The surface this binder covers is made of short stretches of helix and the loops beside them, with aromatic and aliphatic side chains lying among several acidic ones and the end of the chain running along one side. It belongs to the antitoxin of a type II RES/Xre toxin-antitoxin system from Catalinimonas, and the binder is a helical miniprotein of 83 residues.

The target sequence: MQVEISNVTTLLGFEFDKSKMLGLDPHISIAQQGLPRKAIDHLKQNTGLSYSFLADCLHINLRTLQRYTPEQLFSQTVSERALMIADVYAKGYEVFEDKAAFQKWMKTPVPALSEQEPQQLLPSTYGINLLLMELGRIEHGIFA

The starting binder: MSPEARAAISHLRELRRRASPEAFRAFLREVRERFRRGELSLSNFDFESNEAGYFAQAALIFLVKAARRHPREFERLIEEFLR

Predicted structure:
């Protein structure tokens, strides 16, 4: 699933310096450096998710999230989770071209996802992969 | 044919398979009426919590894009499905 890195980093409140690309996926470099706490604040703002739910998706305690200063960096694993969430929303906003409509879709049961709300799949890596696959099917149509 | 129209057609075919003929035509007439009034948007529709509602929403995503970017192609597409 292809997502423009600039769309992803915009949701996280920063710009990626393309001159630092090492020929591989920028997600790898960004996660290795670690995302600062303030990137999670931007993610919350741009997705409409609660801090409590984001903590669940990141697999950290809400109080841990609350204790971080804006500049403190998360581990590679937590940063990867945040990037994956940003991927979903960047793709959804691209496909829907309507943030409110996509956020509503994330809260509405989807037949192809066993009648689950897409938002409830965000805590799982496999769940995120299912969401990206479903957004791809919406984008291209089954028989287009 | 534009990518938006192609995707809309695909999703409209899925909707037609799952909705009654009357519900399918009613959806298309509402899409056409809202377009004529300059009110065609995703936020102006409520979708059922079933497969028909899901495909209606998927179709509408691309109908809105088509109406904005290729309005004559959009109109032809709508009239073809209403014929």
């Amino acid at each position: 699933m292809q997502v423009e890195i600039s769309n992803v980093t915009t949701l996280l409140g920063f710009e990626f310096d393309k001159s630092k690309m090492l020929g591989l996926d920028p997600h790898i470099s960004i996660a290795q450096q670690g995302l600062p706490r303030k990137a999670i604040d931007h993610l919350k703002q741009n997705t409409g998710l609660s801090y409590s739910f984001l903590a669940d998706c990141l697999h950290i305690n809400l109080r841990t999230l609350q204790r971080y200063t804006p500049e403190q960096l998360f581990s590679q694993t937590v940063s990867e989770r945040a990037l994956m969430i940003a991927d979903v929303y960047a793709k959804g906003y691209e496909v829907f071209e309507d943030k409110a409509a996509f956020q509503k879709w994330m809260k509405t049961p989807v037949p192809a996802l066993s009648e689950q709300e897409p938002q409830q799949l965000l805590p799982s890596t496999y769940g995120i992969n299912l969401l990206l696959m479903e957004l791809g099917r919406i984008e291209h149509g089954i028989f287009a | 044919m534009s990518p938006e129209a192609r995707a809309a057609i695909s999703h409209l075919r899925e909707l037609r398979r799952r909705a009654s003929p009357e519900a399918f035509r009613a959806f298309l007439r509402e899409v056409r009426e809202r377009f004529r009034r300059g009110e065609l948007s995703l936020s102006n529709f409520d979708f059922e919590s079933n497969e028909a509602g899901y495909f209606a929403q998927a179709a509408l995503i691309f109908l809105v894009k088509a109406a904005r970017r290729h309005p004559r192609e959009f109109e032809r597409l709508i009239e073809e499905f209403l014929r």

Every structure and every verdict on binding here comes from computation, and none from experiment. Each variant makes one swap in the parent sequence, meaning the best design so far, and is judged against it.

What does Ile61Gly do to the binder's third helix, where the isoleucine rests against the target's Phe96? It brings a large predicted loss, and the binder no longer has a reliable position on the target. Glycine removes the hydrophobic side chain and tends to loosen a helix, and either effect could be responsible.

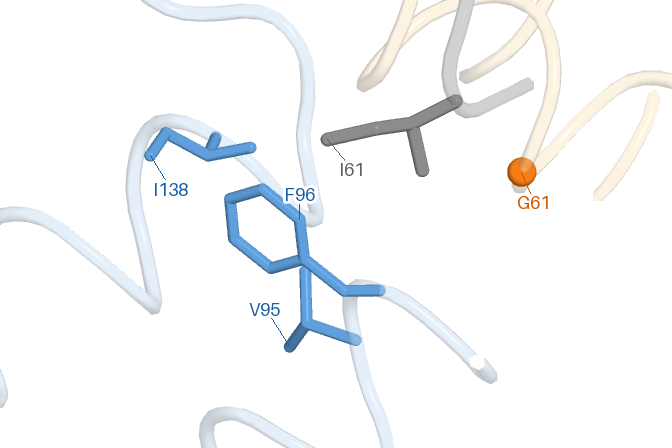
Ile61Gly near target Val95, Phe96 and Ile138, with the old side chain in gray, the new residue in orange and the target's residues in blue. Throughout, dashed lines are the polar contacts of just the one model drawn; the text goes by what most predictions agree on, which may be fewer bonds.

Can Ile61Leu, which rearranges the same atoms, serve that contact with the target's Phe96? This too is a large predicted loss, with no dependable complex. Leucine is about as greasy as isoleucine but branches farther from the backbone, which suggests that shape matters here.

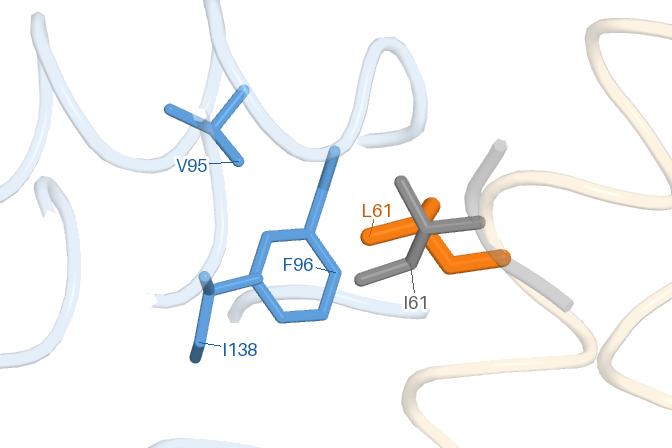
Ile61Leu beside the target's Val95, Phe96 and Ile138.

What happens when Lys65Glu reverses a charge one turn along the helix? The binder's lysine lies against the target's Glu97, forms a salt bridge with it and donates a hydrogen bond to the backbone of target Val95. The predicted loss is large, and the binder's placement becomes uncertain. Glutamate cannot donate that bond and would probably repel its former partner.

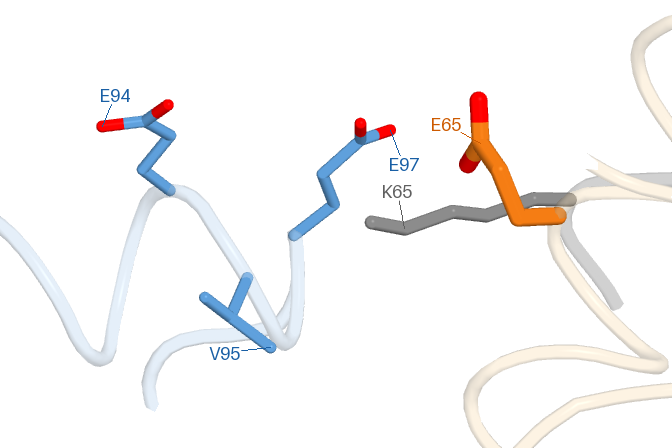
Lys65Glu laid onto the parent's pose, with target Glu94, Val95 and Glu97.

How does Tyr54Lys fare? This tyrosine, also on the third helix, nestles among the target's Trp105, Val110, Pro111, Glu134 and Ile138, and hydrogen bonds to that glutamate. A large predicted loss follows, with no trustworthy bound arrangement. Lysine could in principle pair with the glutamate, but its thin chain is probably a poor substitute for a broad ring.

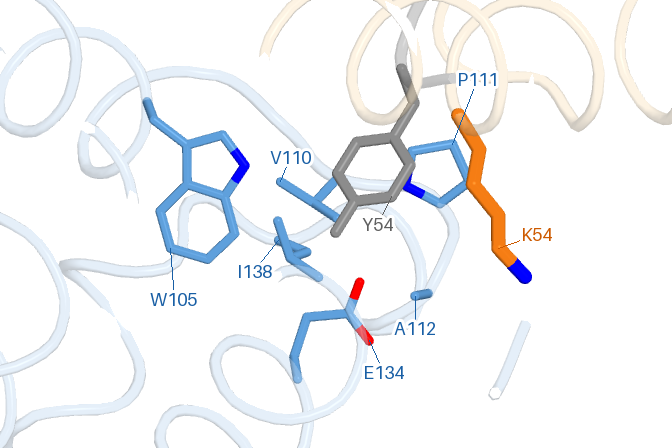
Tyr54Lys among target Trp105, Val110, Pro111, Glu134 and Ile138.

And what of Tyr54Glu, which puts an acid where the ring meets that same patch? The result is a predicted loss, though a less severe one. The new glutamate touches only the target's Pro111 and sits near the like charge of target Glu134, while the binder's Glu51 slips off the proline. Repulsion may contribute, but lysine fares worse still, so the missing ring is the likelier common cause.

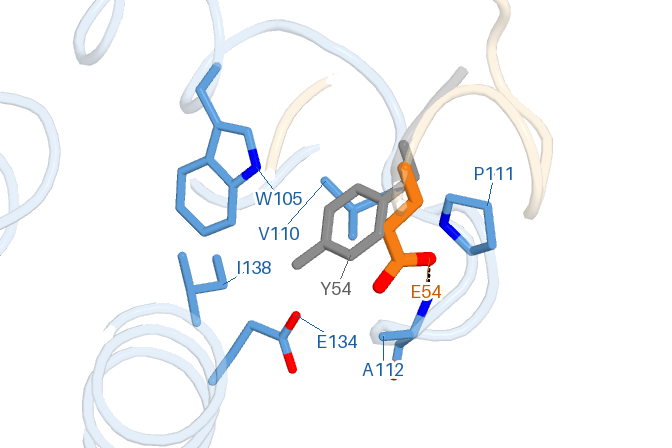
Tyr54Glu with target Trp105, Val110, Pro111, Glu134 and Ile138 around it.

Is valine enough to meet the target's Phe96 as isoleucine does? Ile61Val keeps the branch next to the backbone and removes a single carbon. It produces a large predicted loss and no convincing docked structure. Taken with glycine and leucine, this suggests that the site needs both the reach and the branching of isoleucine.

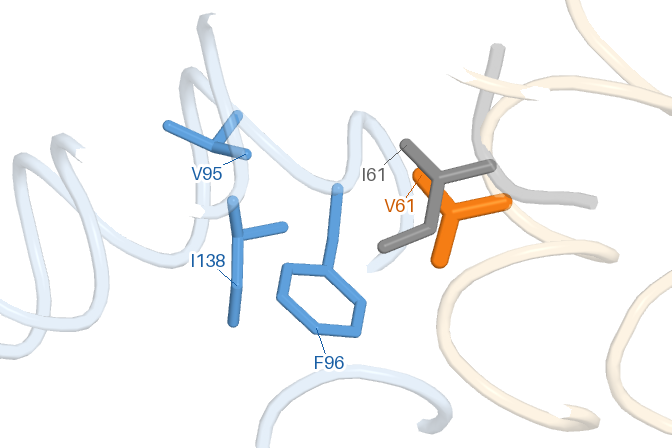
Ile61Val facing target Val95, Phe96 and Ile138.

What comes of Ser49Val, in a binder loop where the serine makes no lasting contact with the target? The answer is a predicted gain, and Val49 joins the parent sequence. The valine settles against Thr108 and Pro109 in a target loop. Their methyl group and ring offer a small nonpolar surface, which valine probably covers better than serine can.

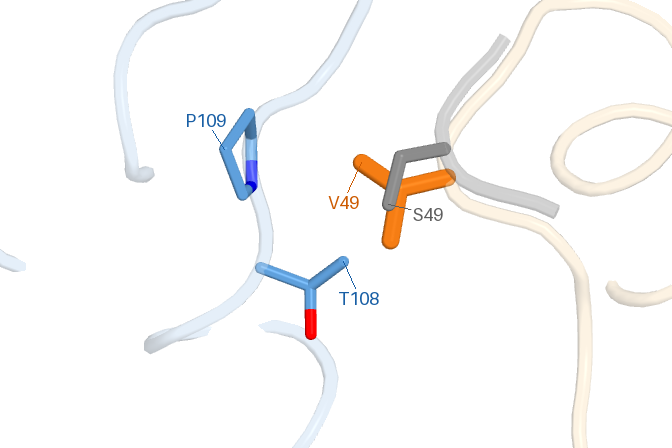
Ser49Val next to the target's Thr108 and Pro109.

Does Glu51Leu make a difference nearby on the third helix, where the glutamate now only grazes the target's Pro111? The prediction is essentially unchanged, so the parent sequence keeps Glu51. Leucine does sit more fully against the proline, but that contact brings no evident benefit.

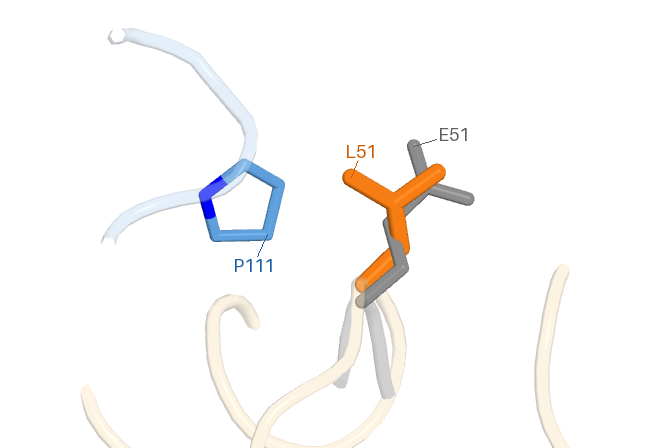
Glu51Leu alongside target Pro111.

With Val49 in place, how is Tyr54Lys received? In this parent the tyrosine leans on the target's Trp105, Val110 and Pro111 and hydrogen bonds to its Glu134. Again the predicted loss is large, and the binder cannot be placed with confidence. The added loop contact apparently does not make up for the ring.

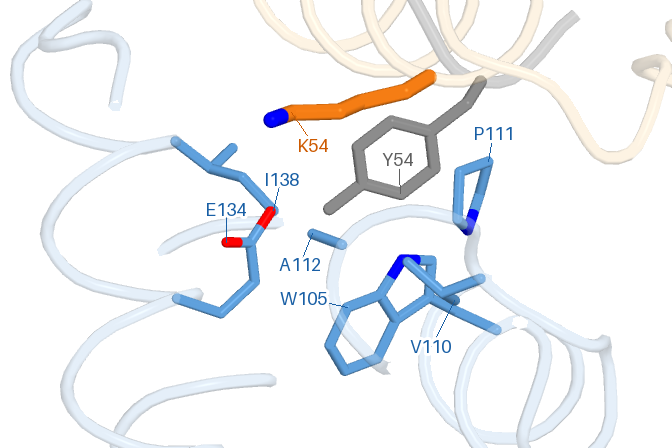
Tyr54Lys in the Val49 background, near target Trp105, Val110, Pro111 and Glu134.

What about Glu14Ile on the binder's first helix, where the glutamate lies against Phe143 in the target's tail? This variant gives a predicted gain, and Ile14 is carried forward. Isoleucine meets the same ring and is plausibly a better partner for it than a charged group. Elsewhere, binder Arg18 gains a hydrogen bond to the backbone of target Ala144 and binder His11 loses its packing against target Ile138, so the effect may not be purely local.

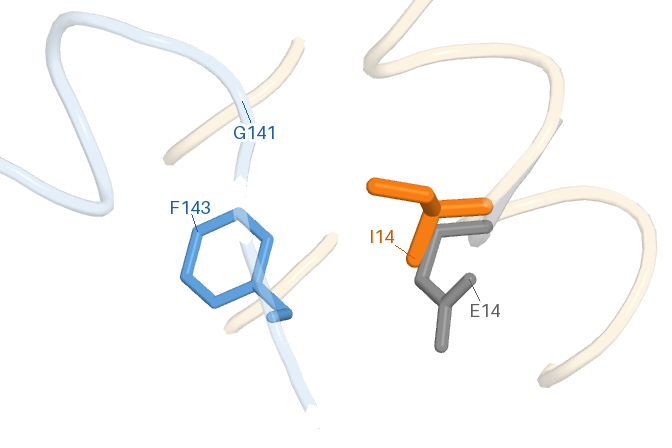
Glu14Ile by the target's Gly141 and Phe143.

How does an uncharged side chain do at binder position 65? Lys65Val replaces the lysine that still pairs with the target's Glu97 and bonds to the backbone of its Val95. The swap causes a large predicted loss, leaving no well-defined complex. Since valine and glutamate both fare badly, losing the lysine's interactions may be damaging enough without any repulsion.

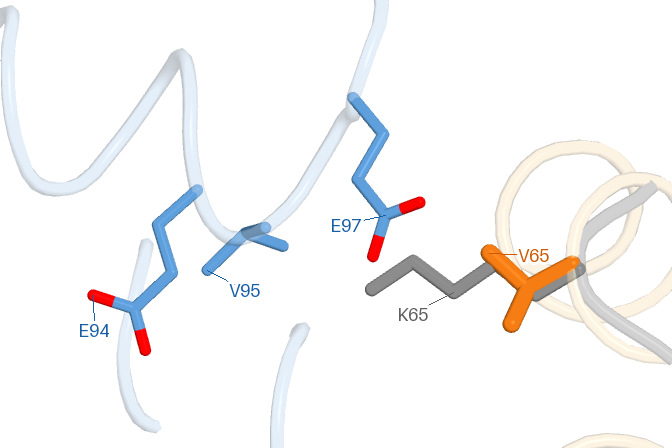
Lys65Val superimposed on the parent's pose, beside target Glu94, Val95 and Glu97.

Does the third helix need an aromatic ring where its Phe55 meets the target's Phe143? Phe55Leu comes out about level in the prediction and is not kept. Leucine holds the contact, and the same target residue gains packing from binder Ala58 and a backbone hydrogen bond from binder Arg18, while binder Val49 loses touch with target Thr108. Either hydrophobic side chain seems adequate.

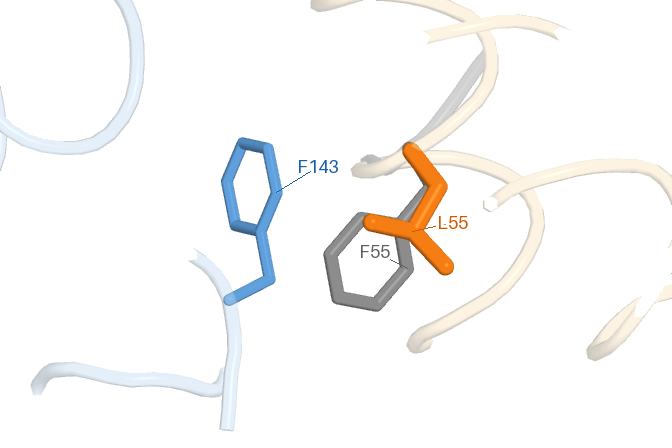
Phe55Leu with target Phe143.

What follows from Leu42Asp, at a binder loop residue tucked against the target's Phe96, Asp98 and Ala101? A large predicted loss does, with no reliable docking. Aspartate probably gives up hydrophobic packing while bringing negative charge to an already acidic stretch of the target.

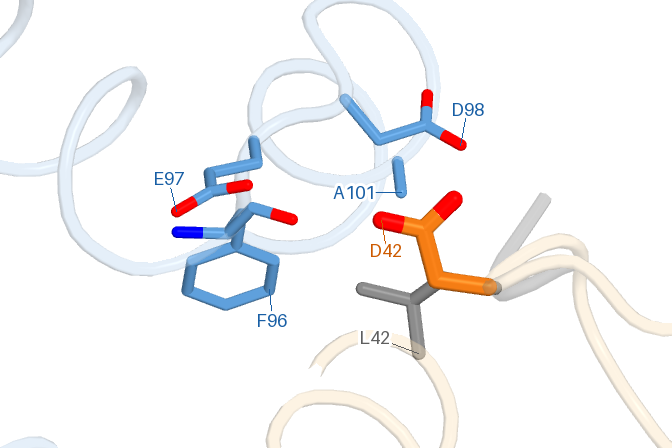
Leu42Asp laid onto the parent's pose, with target Phe96, Glu97, Asp98 and Ala101.

Where does Gln57Arg lead, given that this third-helix glutamine only brushes the target's Phe96, Ala101 and Trp105? It leads to a predicted loss. Arginine makes similarly faint contact with target Phe96, Trp105 and Thr108. Binder Tyr54 picks up target Ile138, but binder Val49 comes off Thr108. The longer, charged side chain may disturb its neighbors without finding a good partner of its own.

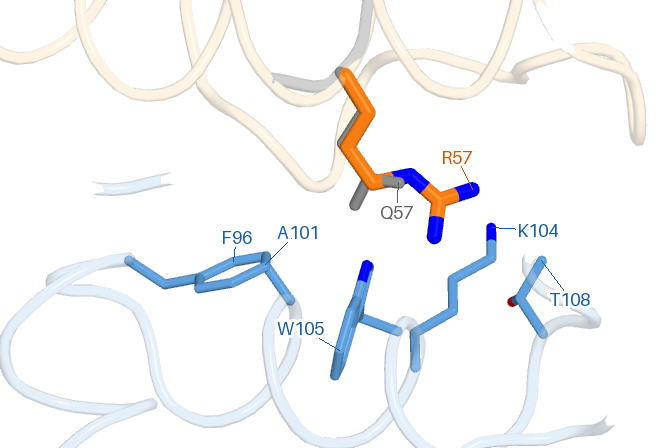
Gln57Arg amid target Phe96, Ala101, Lys104, Trp105 and Thr108.

What does a bigger ring do where the binder's Phe62, on the third helix, presses against the target's Ile138 and Glu139? Phe62Trp registers a predicted loss. Tryptophan stays against Glu139 and trades the packing on Ile138 for a hydrogen bond to its backbone. Its bulk may be awkward here, though the contacts alone do not explain the result.

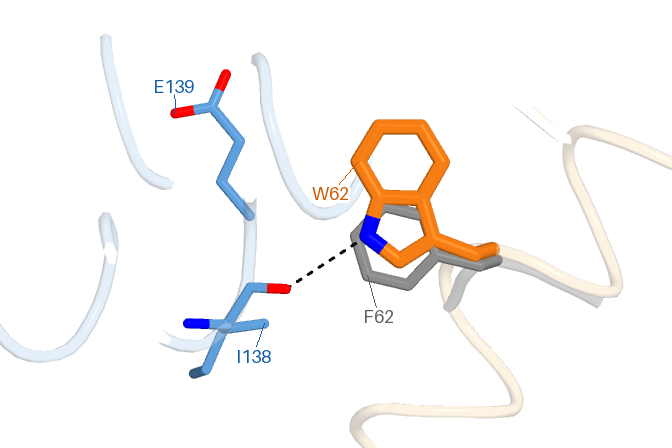
Phe62Trp beside target Ile138 and Glu139.

How does a short acid compare with the glutamine that skims the target's Phe96, Ala101 and Trp105? For Gln57Asp, the predicted loss is large. Aspartate has no consistent contact with the target, and although binder Phe47 now reaches target Phe96, binder Val49 again leaves target Thr108. With both charges disfavored, this largely nonpolar neighborhood may prefer a neutral residue, and aspartate's poor fit to helices could add to the cost.

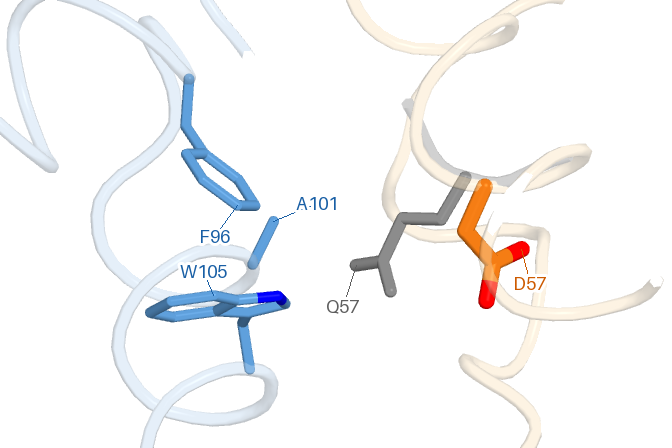
Gln57Asp near target Phe96, Ala101 and Trp105.

Does Tyr54Lys behave any differently in a parent sequence carrying both Ile14 and Val49? The tyrosine still lies on the target's Trp105, Val110 and Pro111 and bonds to its Glu134. Once more there is a large predicted loss and no settled binding mode. The same result in three backgrounds points to the tyrosine as an anchor.

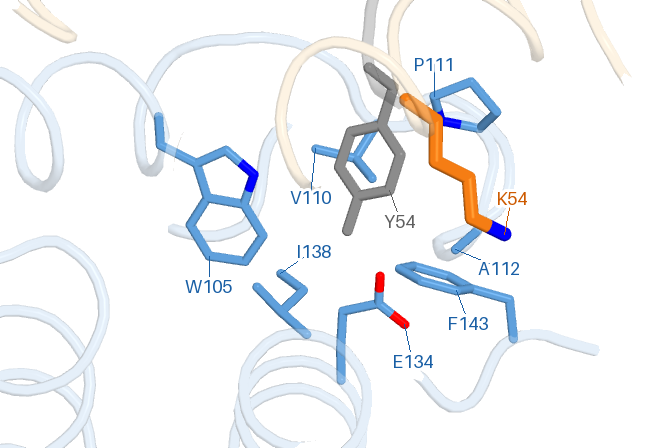
Tyr54Lys in the Ile14 and Val49 background, with target Trp105, Val110, Pro111, Glu134 and Phe143.

Can a positive charge take the place of the binder leucine that contacts the target's Phe96, Asp98 and Ala101? Leu42Arg ends in a large predicted loss, with the binder's position unresolved. Arginine might have complemented the nearby acids, yet it shares the fate of aspartate, so nonpolar packing is probably what the leucine contributes.

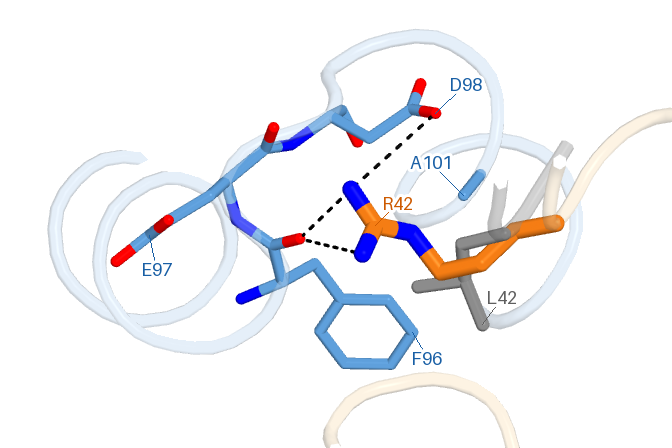
Leu42Arg close to target Phe96, Glu97, Asp98 and Ala101.

What if Phe62Gln puts a flexible amide where the ring meets the target's Ile138 and Glu139? This yields a predicted gain, and Gln62 enters the parent sequence. Glutamine rests against Glu139 and hydrogen bonds to the backbone of Ile138. Tryptophan does both too, so the bond alone cannot be the explanation.

The slimmer side chain may instead let the target's tail settle differently. Binder Ala7 now meets target His140, and binder Ser10 touches target Gly141 and bonds to the backbone of target Ile142. In exchange, the binder's Ile14 and Phe55 leave target Phe143, and its Arg18 gives up the bond to target Ala144.

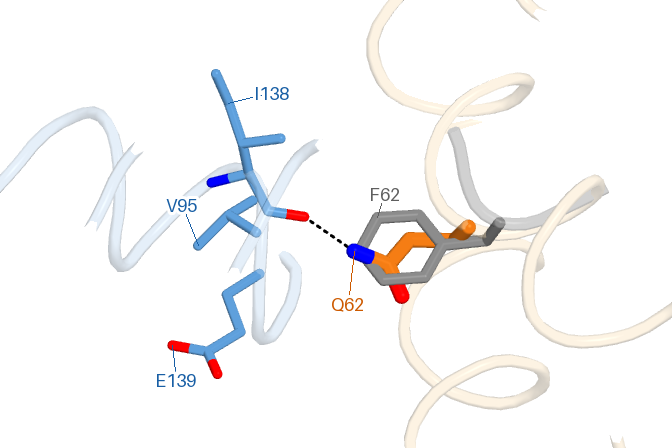
Phe62Gln with target Val95, Ile138 and Glu139.

The best design overall is Glu14Ile + Ser49Val + Phe62Gln, a large predicted gain over the start, with a confidently modelled interface.

Its sequence: MSPEARAAISHLRILRRRASPEAFRAFLREVRERFRRGELSLSNFDFEVNEAGYFAQAALIQLVKAARRHPREFERLIEEFLR

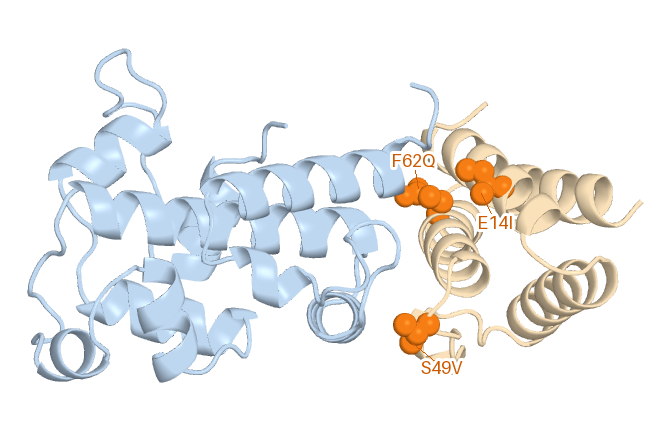
The whole final complex, with the target in pale blue, the binder in pale orange and the side chains of Glu14Ile + Ser49Val + Phe62Gln as orange spheres.

The predictions favor a binder that holds this target through Tyr54, Ile61 and Lys65 on its third helix and Leu42 in a loop. Position 54 wants a ring to cover the target's Trp105, Val110 and Pro111, with tyrosine also supplying a hydrogen bond to its Glu134. Position 61 wants the particular shape of isoleucine against target Val95, Phe96 and Ile138, and position 42 a nonpolar side chain against target Phe96 and Ala101. Position 65 wants a long, positive hydrogen bond donor by the target's Val95 backbone and Glu97, an acid that also forms salt bridges with the binder's Arg68 and Arg69.

Around that core, predicted binding improves with a small hydrophobic residue at binder position 49 for the target's Thr108 and Pro109, a hydrophobic one at 14 for the target's tail (Ile142 in the final model), and a slim polar one at 62 for the backbone of target Ile138. Leucine at binder position 51 or 55 makes little difference. The swaps to avoid are those that put charge at 42, 54 or 57, reshape 61, remove the lysine at 65 or add bulk at 62.